One phenylalanine on a helix of Cyclin-G1 lies where two loops of a nanobody meet, touched by side chains from both. Around it is a mostly helical site that mixes hydrophobic residues with polar and charged ones. Here we follow that nanobody through a series of mutations, comparing each variant with the best design so far. The structures and binding effects all come from computer models, and none is an experimental finding.

The Cyclin-G1 target sequence: MTARLRDFAVKDLLSLTQFFGFNTETFSLAVNLLDRVLSKMKVQPRHLGCVGLSCFYLAVKSVEEERTVPLASDLIRISQYRFTVSDLMRMVKIVLDKVCWKVKATTAFQFLQLIIHSFKRTYHLKGGIALILKD

The starting nanobody: QVQLVESGGGLVQAGGSLRLSCAASGFTVSTAFMHWYRQAPGKEREWVAAISGTGGTTHYADSVKGRFTISRDNAKNTVYLQMNSLKPEDTAVYYCNVLVPRGRSSIEDYWGQGTQVTVSS

Predicted starting complex, target first:
Amino acid sequence: MTARLRDFAVKDLLSLTQFFGFNTETFSLAVNLLDRVLSKMKVQPRHLGCVGLSCFYLAVKSVEEERTVPLASDLIRISQYRFTVSDLMRMVKIVLDKVCWKVKATTAFQFLQLIIHSFKRTYHLKGGIALILKD
Amino acid sequence: QVQLVESGGGLVQAGGSLRLSCAASGFTVSTAFMHWYRQAPGKEREWVAAISGTGGTTHYADSVKGRFTISRDNAKNTVYLQMNSLKPEDTAVYYCNVLVPRGRSSIEDYWGQGTQVTVSS
Repeated sequence: MTARLRDFAVKDLLSLTQFFGFNTETFSLAVNLLDRVLSKMKVQPRHLGCVGLSCFYLAVKSVEEERTVPLASDLIRISQYRFTVSDLMRMVKIVLDKVCWKVKATTAFQFLQLIIHSFKRTYHLKGGIALILKD
Repeated sequence: QVQLVESGGGLVQAGGSLRLSCAASGFTVSTAFMHWYRQAPGKEREWVAAISGTGGTTHYADSVKGRFTISRDNAKNTVYLQMNSLKPEDTAVYYCNVLVPRGRSSIEDYWGQGTQVTVSS
């Protein structure tokens, strides 16, 4: 993959980030994912749009609030690429495989620990009555 | 409120050139995704060109690639479509389109009224 094609894709990620008003962390993560995928597989120029959008989608889901995650169909409509939502989701799985499912493993672990501590605090405050709540 | 006003259409001989303008108000073109579409008589509306937001990347349908150029002037809040080497099959009503975010996760389309381009052989 040439540096020029990679830089074109990064400009598109920036445009998408600013369009939705997402955090700079989202942009940085999307670029990081793109570069990691490009280091681990050959990507034909015609597929770069789908790869880039897949990295963006993962970054948004990892960083942004669930309620602000755009519909996959809307991302495709904005980008004017001729691939389906199914194509995009297949590419998302390929990206995850190439990054060994380590998008934000530390952050996910930190969230799980926070949830566990919330259960312990609730149990402690309720005088020993144990309720296991799944969130 | 979002408004788009196209201009610059007309009658031109095959091989000629036209520049279409899309004057925008109610939003800033520099961060918007803006598109040109066209609709020939009896045909469905087809996408022609796009200019992305801040990155400024441009994309074209295969049928116009190398002949049409989308551009923008942020100071005038206007998007252009330079059409060169025009062919009779380019005859259509040309529409400007913008996608803007609405609320947390929705997108709204806005369209201009269109400008007629007629290419005579």

Residues are numbered sequentially along each chain, without an antibody numbering scheme. That phenylalanine is the target's Phe19, and the binder meets it with Phe33 in CDR1 and with Pro101 and Ile107 in CDR3. CDR2 lies along the target's helix from Phe8 to Gln18, while the binder's framework reaches a target loop at Gln80.

## L99N in CDR3

In the L99N variant, predicted recognition of the target is about equal to that of the starting design. The binder's Leu99 packs against the target's Ile78, and asparagine keeps that contact. The two side chains are similar in size and branching, which may explain why a polar amide can stand in for a hydrocarbon here. The starting design stays in place.

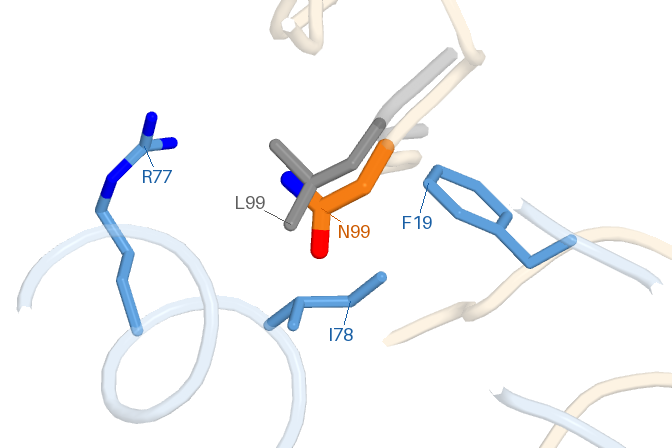
L99N beside the target's Phe19, Arg77 and Ile78, with the old side chain in gray, the new one in orange and target residues in blue. Throughout, dashed lines are the polar contacts of just the one model drawn; the text follows the consensus of the predictions, so the two can differ.

## S52W in CDR2

After S52W, the predicted affinity for the target is higher. The binder's Ser52 only grazes the target's Asp12 and Ser15. Tryptophan packs against Asp12, Ile78 and Ser79, and there is now a backbone hydrogen bond with Ser15. The large ring spans two separate stretches of the target, though the gain could come from the hydrogen bond as well as the packing. This becomes the best design so far.

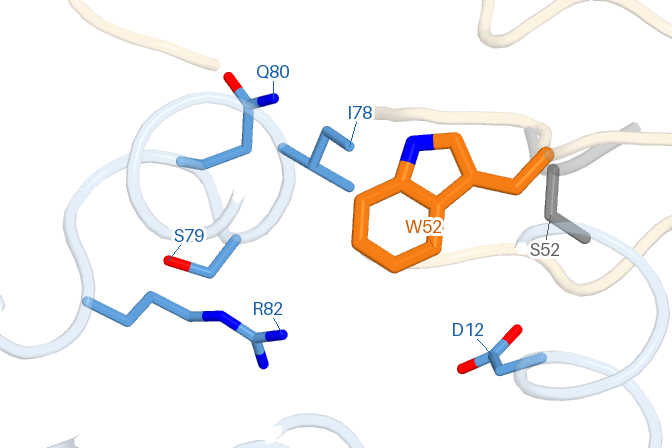
S52W with the target's Asp12, Ile78, Ser79 and Gln80, the old binder laid onto the new pose.

## R104F in CDR3

For the R104F variant, modelled affinity falls sharply relative to the best design so far. The binder's Arg104 packs against the target's Thr68, but also sits close to the like charge of Arg67. Phenylalanine removes that repulsion yet finds no steady contact, and a new hydrogen bond from the binder's His59 to the target's Asp12 does not compensate. A hydrophobic ring with nothing to bury itself against is probably a poor fit for this polar spot. Arg104 stays.

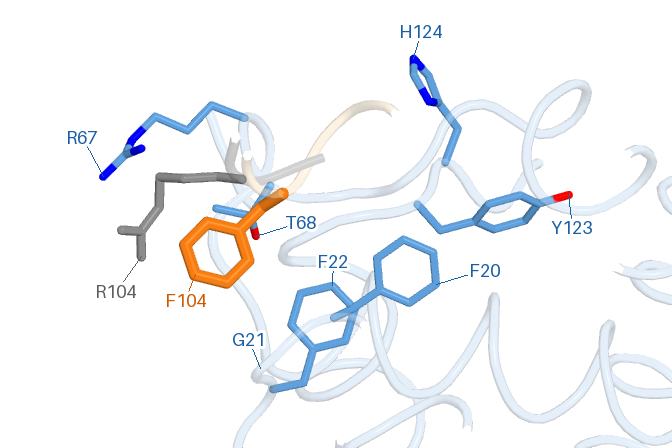
R104F with nearby target residues, including Phe20, Arg67, Thr68 and Tyr123.

## F33A in CDR1

In the F33A variant, predicted recognition is poorer than in the best design so far. The binder's Phe33 packs against the target's Ser15, Leu16, Phe19 and Ile78, and alanine reaches only Ile78. The binder's Trp52 picks up Ser15 and Leu16, and its Ala50 meets Gln80. However, its Gly55 loses a backbone hydrogen bond to Ser15, and its Thr57 leaves Phe8 and Lys11. The ring appears both to cover the hydrophobic center and to keep CDR2 seated, and it is retained.

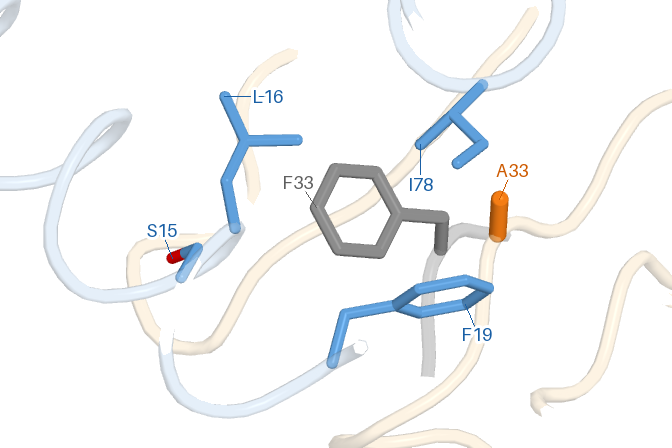
F33A with the target's Ser15, Leu16, Phe19 and Ile78.

## S105G in CDR3

After S105G, the computed affinity is higher. The binder's Ser105 packs against the target's Thr68, whereas glycine only brushes Phe20, Asp74 and the stretch from Thr68 to Leu71. The binder's Arg104 also lets go of Thr68, so extra packing cannot explain the gain. Glycine allows backbone angles that other residues resist, and it may let the loop settle with less strain. S105G joins S52W in the best design so far.

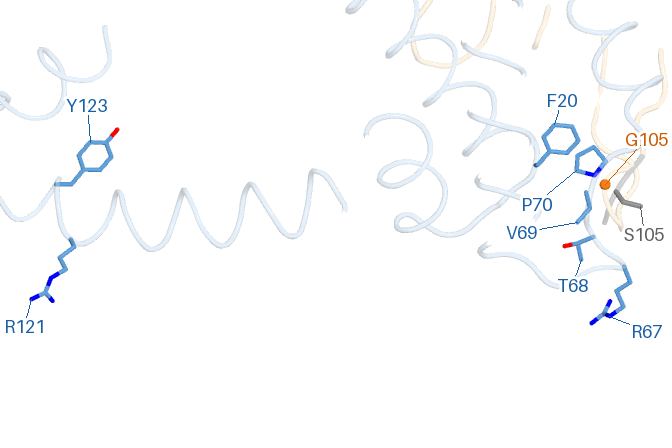
S105G with the target's Phe20, Arg67, Thr68, Val69 and Pro70.

## P101E in CDR3

For the P101E variant, predicted affinity falls steeply. The binder's Pro101 rests on the target's Phe19, but with glutamate the model cannot place the nanobody with any confidence, so there are no new contacts to interpret. Proline offers a nonpolar ring and stiffens the loop. Glutamate gives up both features and brings a charge toward an aromatic surface, and any of these changes could be responsible. Pro101 is kept.

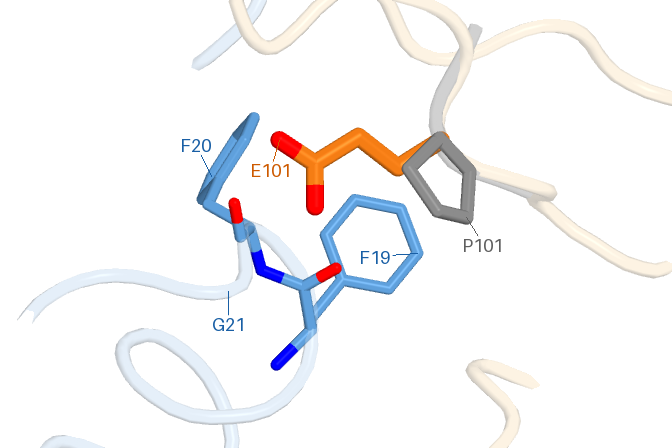
P101E near the target's Phe19, Phe20 and Gly21, the variant laid onto the earlier design's pose.

## W52D in CDR2

In the W52D variant, modelled recognition is poorer than in the best design so far. In that design the binder's Trp52 packs against the target's Asp12, Ile78, Ser79 and Gln80. Aspartate loses this packing and puts a negative charge next to Asp12, a likely source of repulsion. It does have a backbone hydrogen bond with Ser15, and the binder's Thr54 gains packing on Gln18, but these are not enough. Trp52 stays.

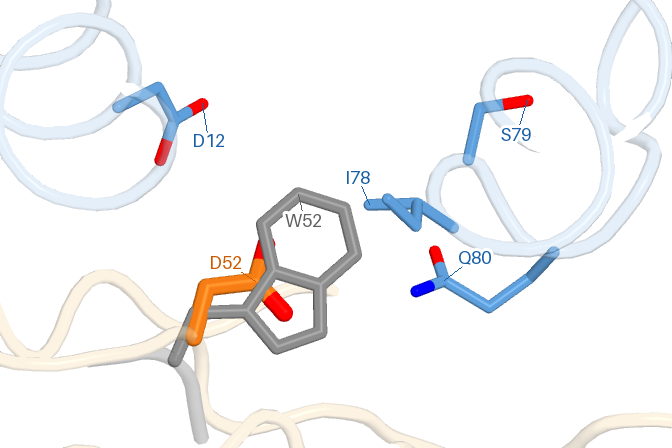
W52D with the target's Asp12, Ile78, Ser79 and Gln80.

## G105L in CDR3

After G105L, the predicted affinity is much lower. The binder's Gly105 lies lightly along the target's Phe20, Asp74 and Thr68 to Leu71. Leucine manages only glancing contact with Arg67, Thr68 and Asp74, and the nanobody shifts on the target. The side chain seems to disturb the fit of the loop without finding a pocket in return, so glycine remains.

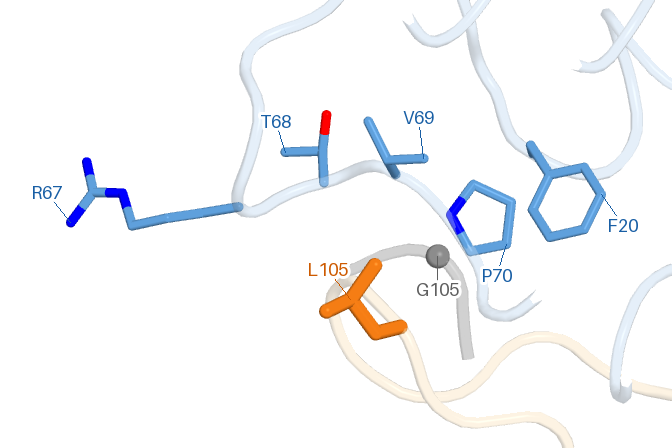
G105L with the target's Phe20, Arg67, Thr68, Val69 and Pro70.

## H59F in CDR2

For the H59F variant, computed affinity falls relative to the best design so far. The binder's His59 packs against the target's Phe8. Phenylalanine might look like a natural partner for that ring, but it packs against the target's Arg82 instead, and the binder's Thr57 loses Phe8 and Lys11. The cost plausibly comes from loosening CDR2's hold on this end of the helix. His59 is kept.

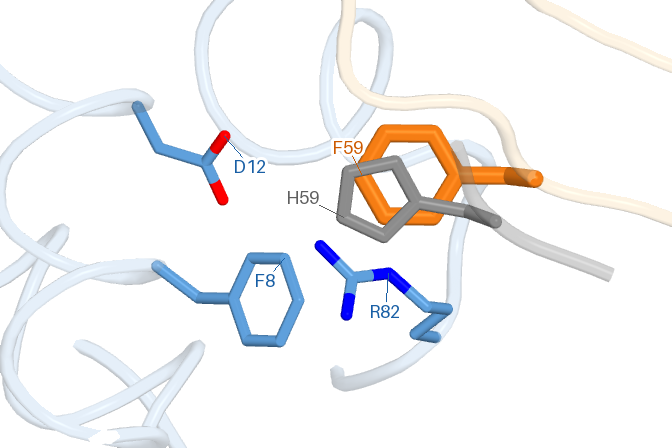
H59F with the target's Phe8, Asp12 and Arg82.

## G105Y in CDR3

In the G105Y variant, predicted recognition is poorer than in the best design so far. Tyrosine trades glycine's light, spread-out contact for packing on the target's Thr68. Elsewhere, the binder's Trp52 gains a backbone hydrogen bond with Ser15 and its Thr54 packs on Gln18.

Serine also packs on Thr68 and also trails glycine, so that contact seems to be worth less than a free backbone. Tyrosine does less harm than the smaller leucine, which means size alone does not set the penalty. Gly105 stays.

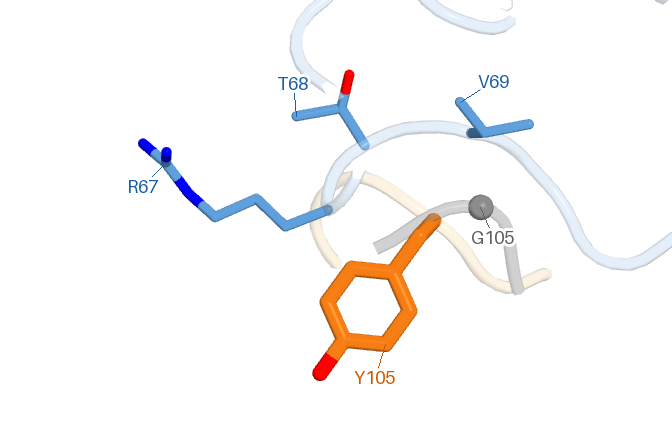
G105Y with the target's Arg67, Thr68 and Val69, the old binder laid onto the new pose.

## W52N in CDR2

After W52N, the modelled affinity is about the same. Asparagine gives up tryptophan's packing on the target's Asp12, Ile78, Ser79 and Gln80 and has a backbone hydrogen bond with Ser15, while the binder's Trp47 gains contact with Arg82.

A large ring is evidently not the only option here. Asparagine and aspartate have nearly the same shape and both show the Ser15 bond, so charge is the likeliest reason that aspartate fares worse. With no gain from the swap, Trp52 carries forward.

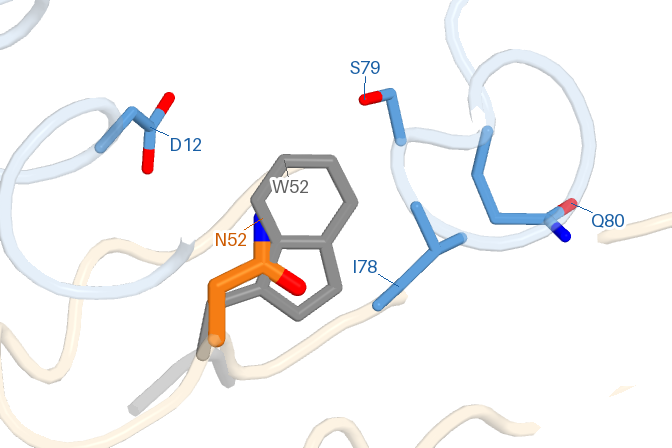
W52N with the target's Asp12, Ile78, Ser79 and Gln80.

## T58M in CDR2

For the T58M variant, predicted affinity stays roughly level. Threonine and methionine alike only skim the target's Phe8, so the longer side chain adds nothing direct. The binder's Trp52 gains a backbone hydrogen bond with Ser15 and its Thr54 packs on Gln18, without a clear effect. Position 58 looks peripheral, and threonine stays.

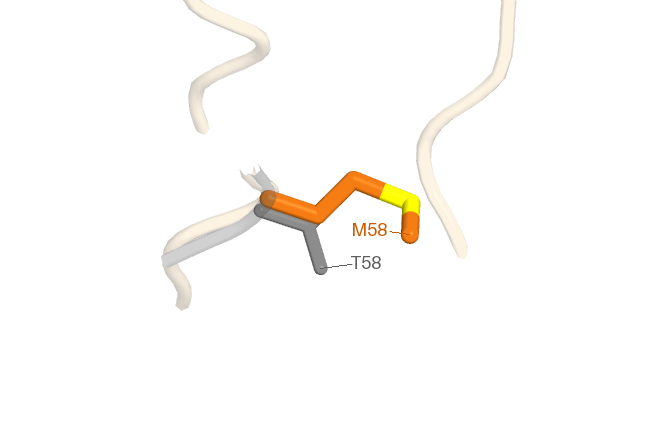
T58M, with no target residue close enough to be drawn.

## R104Q in CDR3

In the R104Q variant, computed recognition is about equal to that of the best design so far. Glutamine removes the positive charge near the target's Arg67 and makes faint contact with Arg67 and Thr68, while the binder's Thr54 gains packing on Gln18. The like charges apparently cost little. Taken with R104F, this suggests that the position suits a flexible, polar side chain, charged or not. Arg104 is retained.

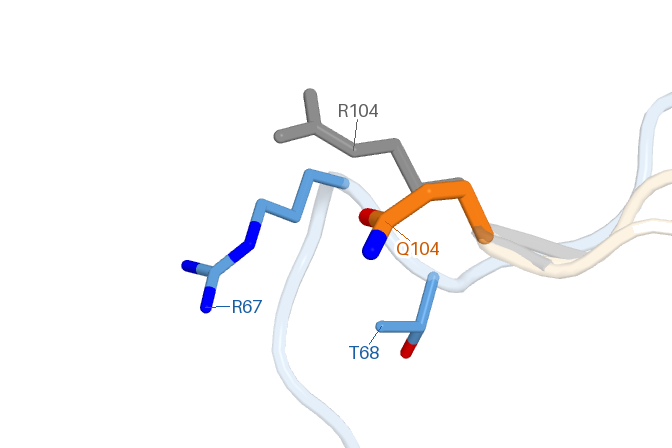
R104Q with the target's Arg67 and Thr68.

## S106L in CDR3

After S106L, the predicted affinity is essentially the same. The binder's Ser106 is only in passing contact with the target's Phe20 and Asp74, and leucine has no stable contact at all. This position seems to contribute little, even though the same side chain is costly one residue earlier. Ser106 stays.

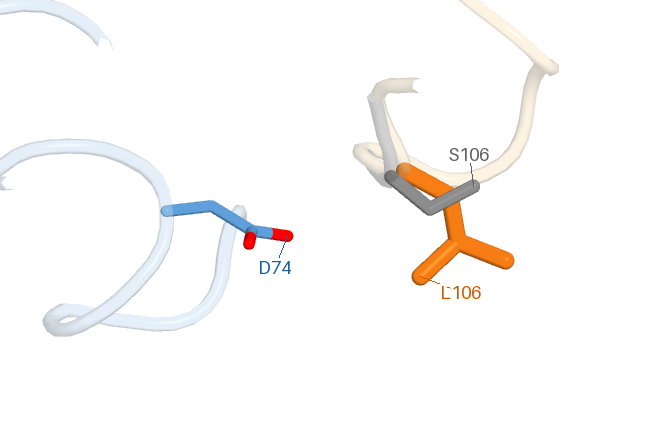
S106L with the target's Asp74.

## L99N alongside Trp52 and Gly105

For the L99N variant, now made in a binder carrying S52W and S105G, predicted affinity rises above that of the best design so far. Leucine packs only on the target's Ile78, while asparagine touches both Ile78 and Phe19. The binder's Trp52 leaves Ile78 and gains Ser15 and Leu16, and its His35 loses Gln80.

The same mutation is neutral in the starting design, so its benefit seems to depend on context, perhaps through this repacking around the hydrophobic center. Neither earlier mutation can be singled out as the one that enables it. L99N is carried forward.

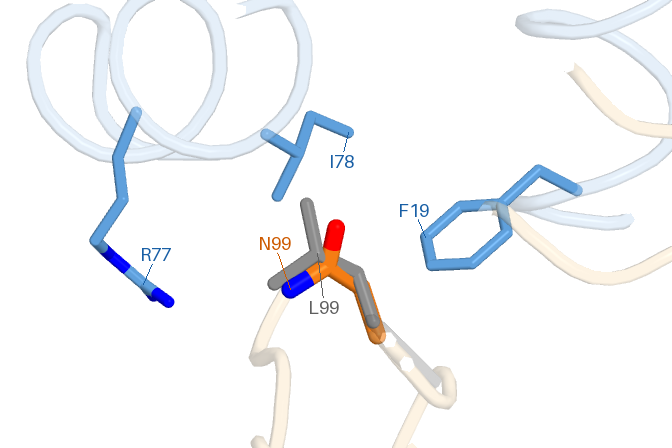
L99N with the target's Phe19, Arg77 and Ile78.

## G105M in CDR3

In the G105M variant, predicted recognition is far poorer than in the best design so far. Glycine's light touch on the target's Phe20, Thr68, Val69 and Pro70 gives way to methionine packing on Arg67. The binder's Thr54 gains a backbone hydrogen bond with Ser15, which does not offset the change. Even a flexible side chain does poorly here, supporting the idea that the loop benefits from glycine's freedom or its close approach. Gly105 stays.

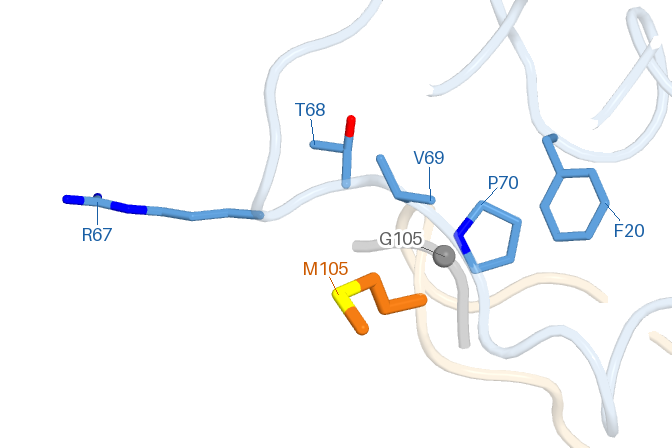
G105M with the target's Phe20, Arg67, Thr68, Val69 and Pro70.

## What Cyclin-G1 wants from a binder

The best design overall is S52W/L99N/S105G. It is predicted to bind far better than the starting nanobody, and its interface is modelled with confidence.

Its sequence: QVQLVESGGGLVQAGGSLRLSCAASGFTVSTAFMHWYRQAPGKEREWVAAIWGTGGTTHYADSVKGRFTISRDNAKNTVYLQMNSLKPEDTAVYYCNVNVPRGRGSIEDYWGQGTQVTVSS

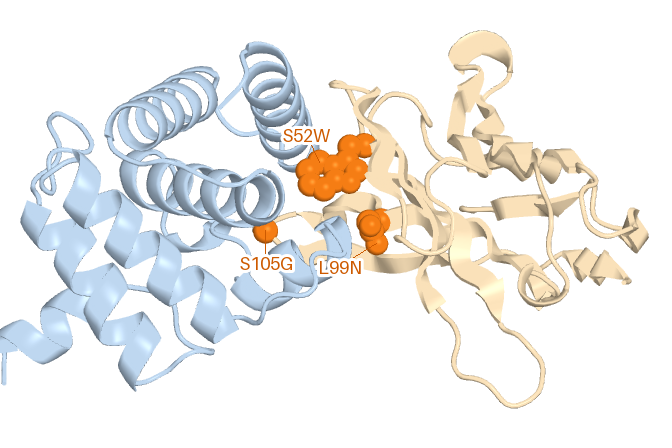
The whole final complex, with the target in pale blue, the binder in pale orange and the side chains that differ from the start as orange spheres.

The predictions favor covering the target's Leu16, Phe19, Phe20 and Ile78 with mostly nonpolar side chains. The binder does this with an aromatic ring at position 33, proline at 101 and isoleucine at 107. Asparagine at 99 adds to the cover when Trp52 and Gly105 are present.

Polar contacts surround that center. The binder's Thr57, Gly55 and Thr54 hydrogen-bond to the target's Asp12, Ser15 and Gln18, respectively. Its Tyr37 hydrogen-bonds to Gln80, where Trp47 also packs, and its Asp109 forms a salt bridge with Arg77. These residues, like Ile107, are never mutated here, so their importance is inferred from structure alone.

Elsewhere on the binder, the predictions favor tryptophan or asparagine at 52, histidine over phenylalanine at 59, a flexible polar residue at 104 and glycine at 105. Positions 58 and 106 tolerate the substitutions tried. The models argue against shrinking Phe33, putting a negative charge near the target's Asp12, replacing Pro101 with glutamate, placing phenylalanine at 104, or adding a side chain at 105.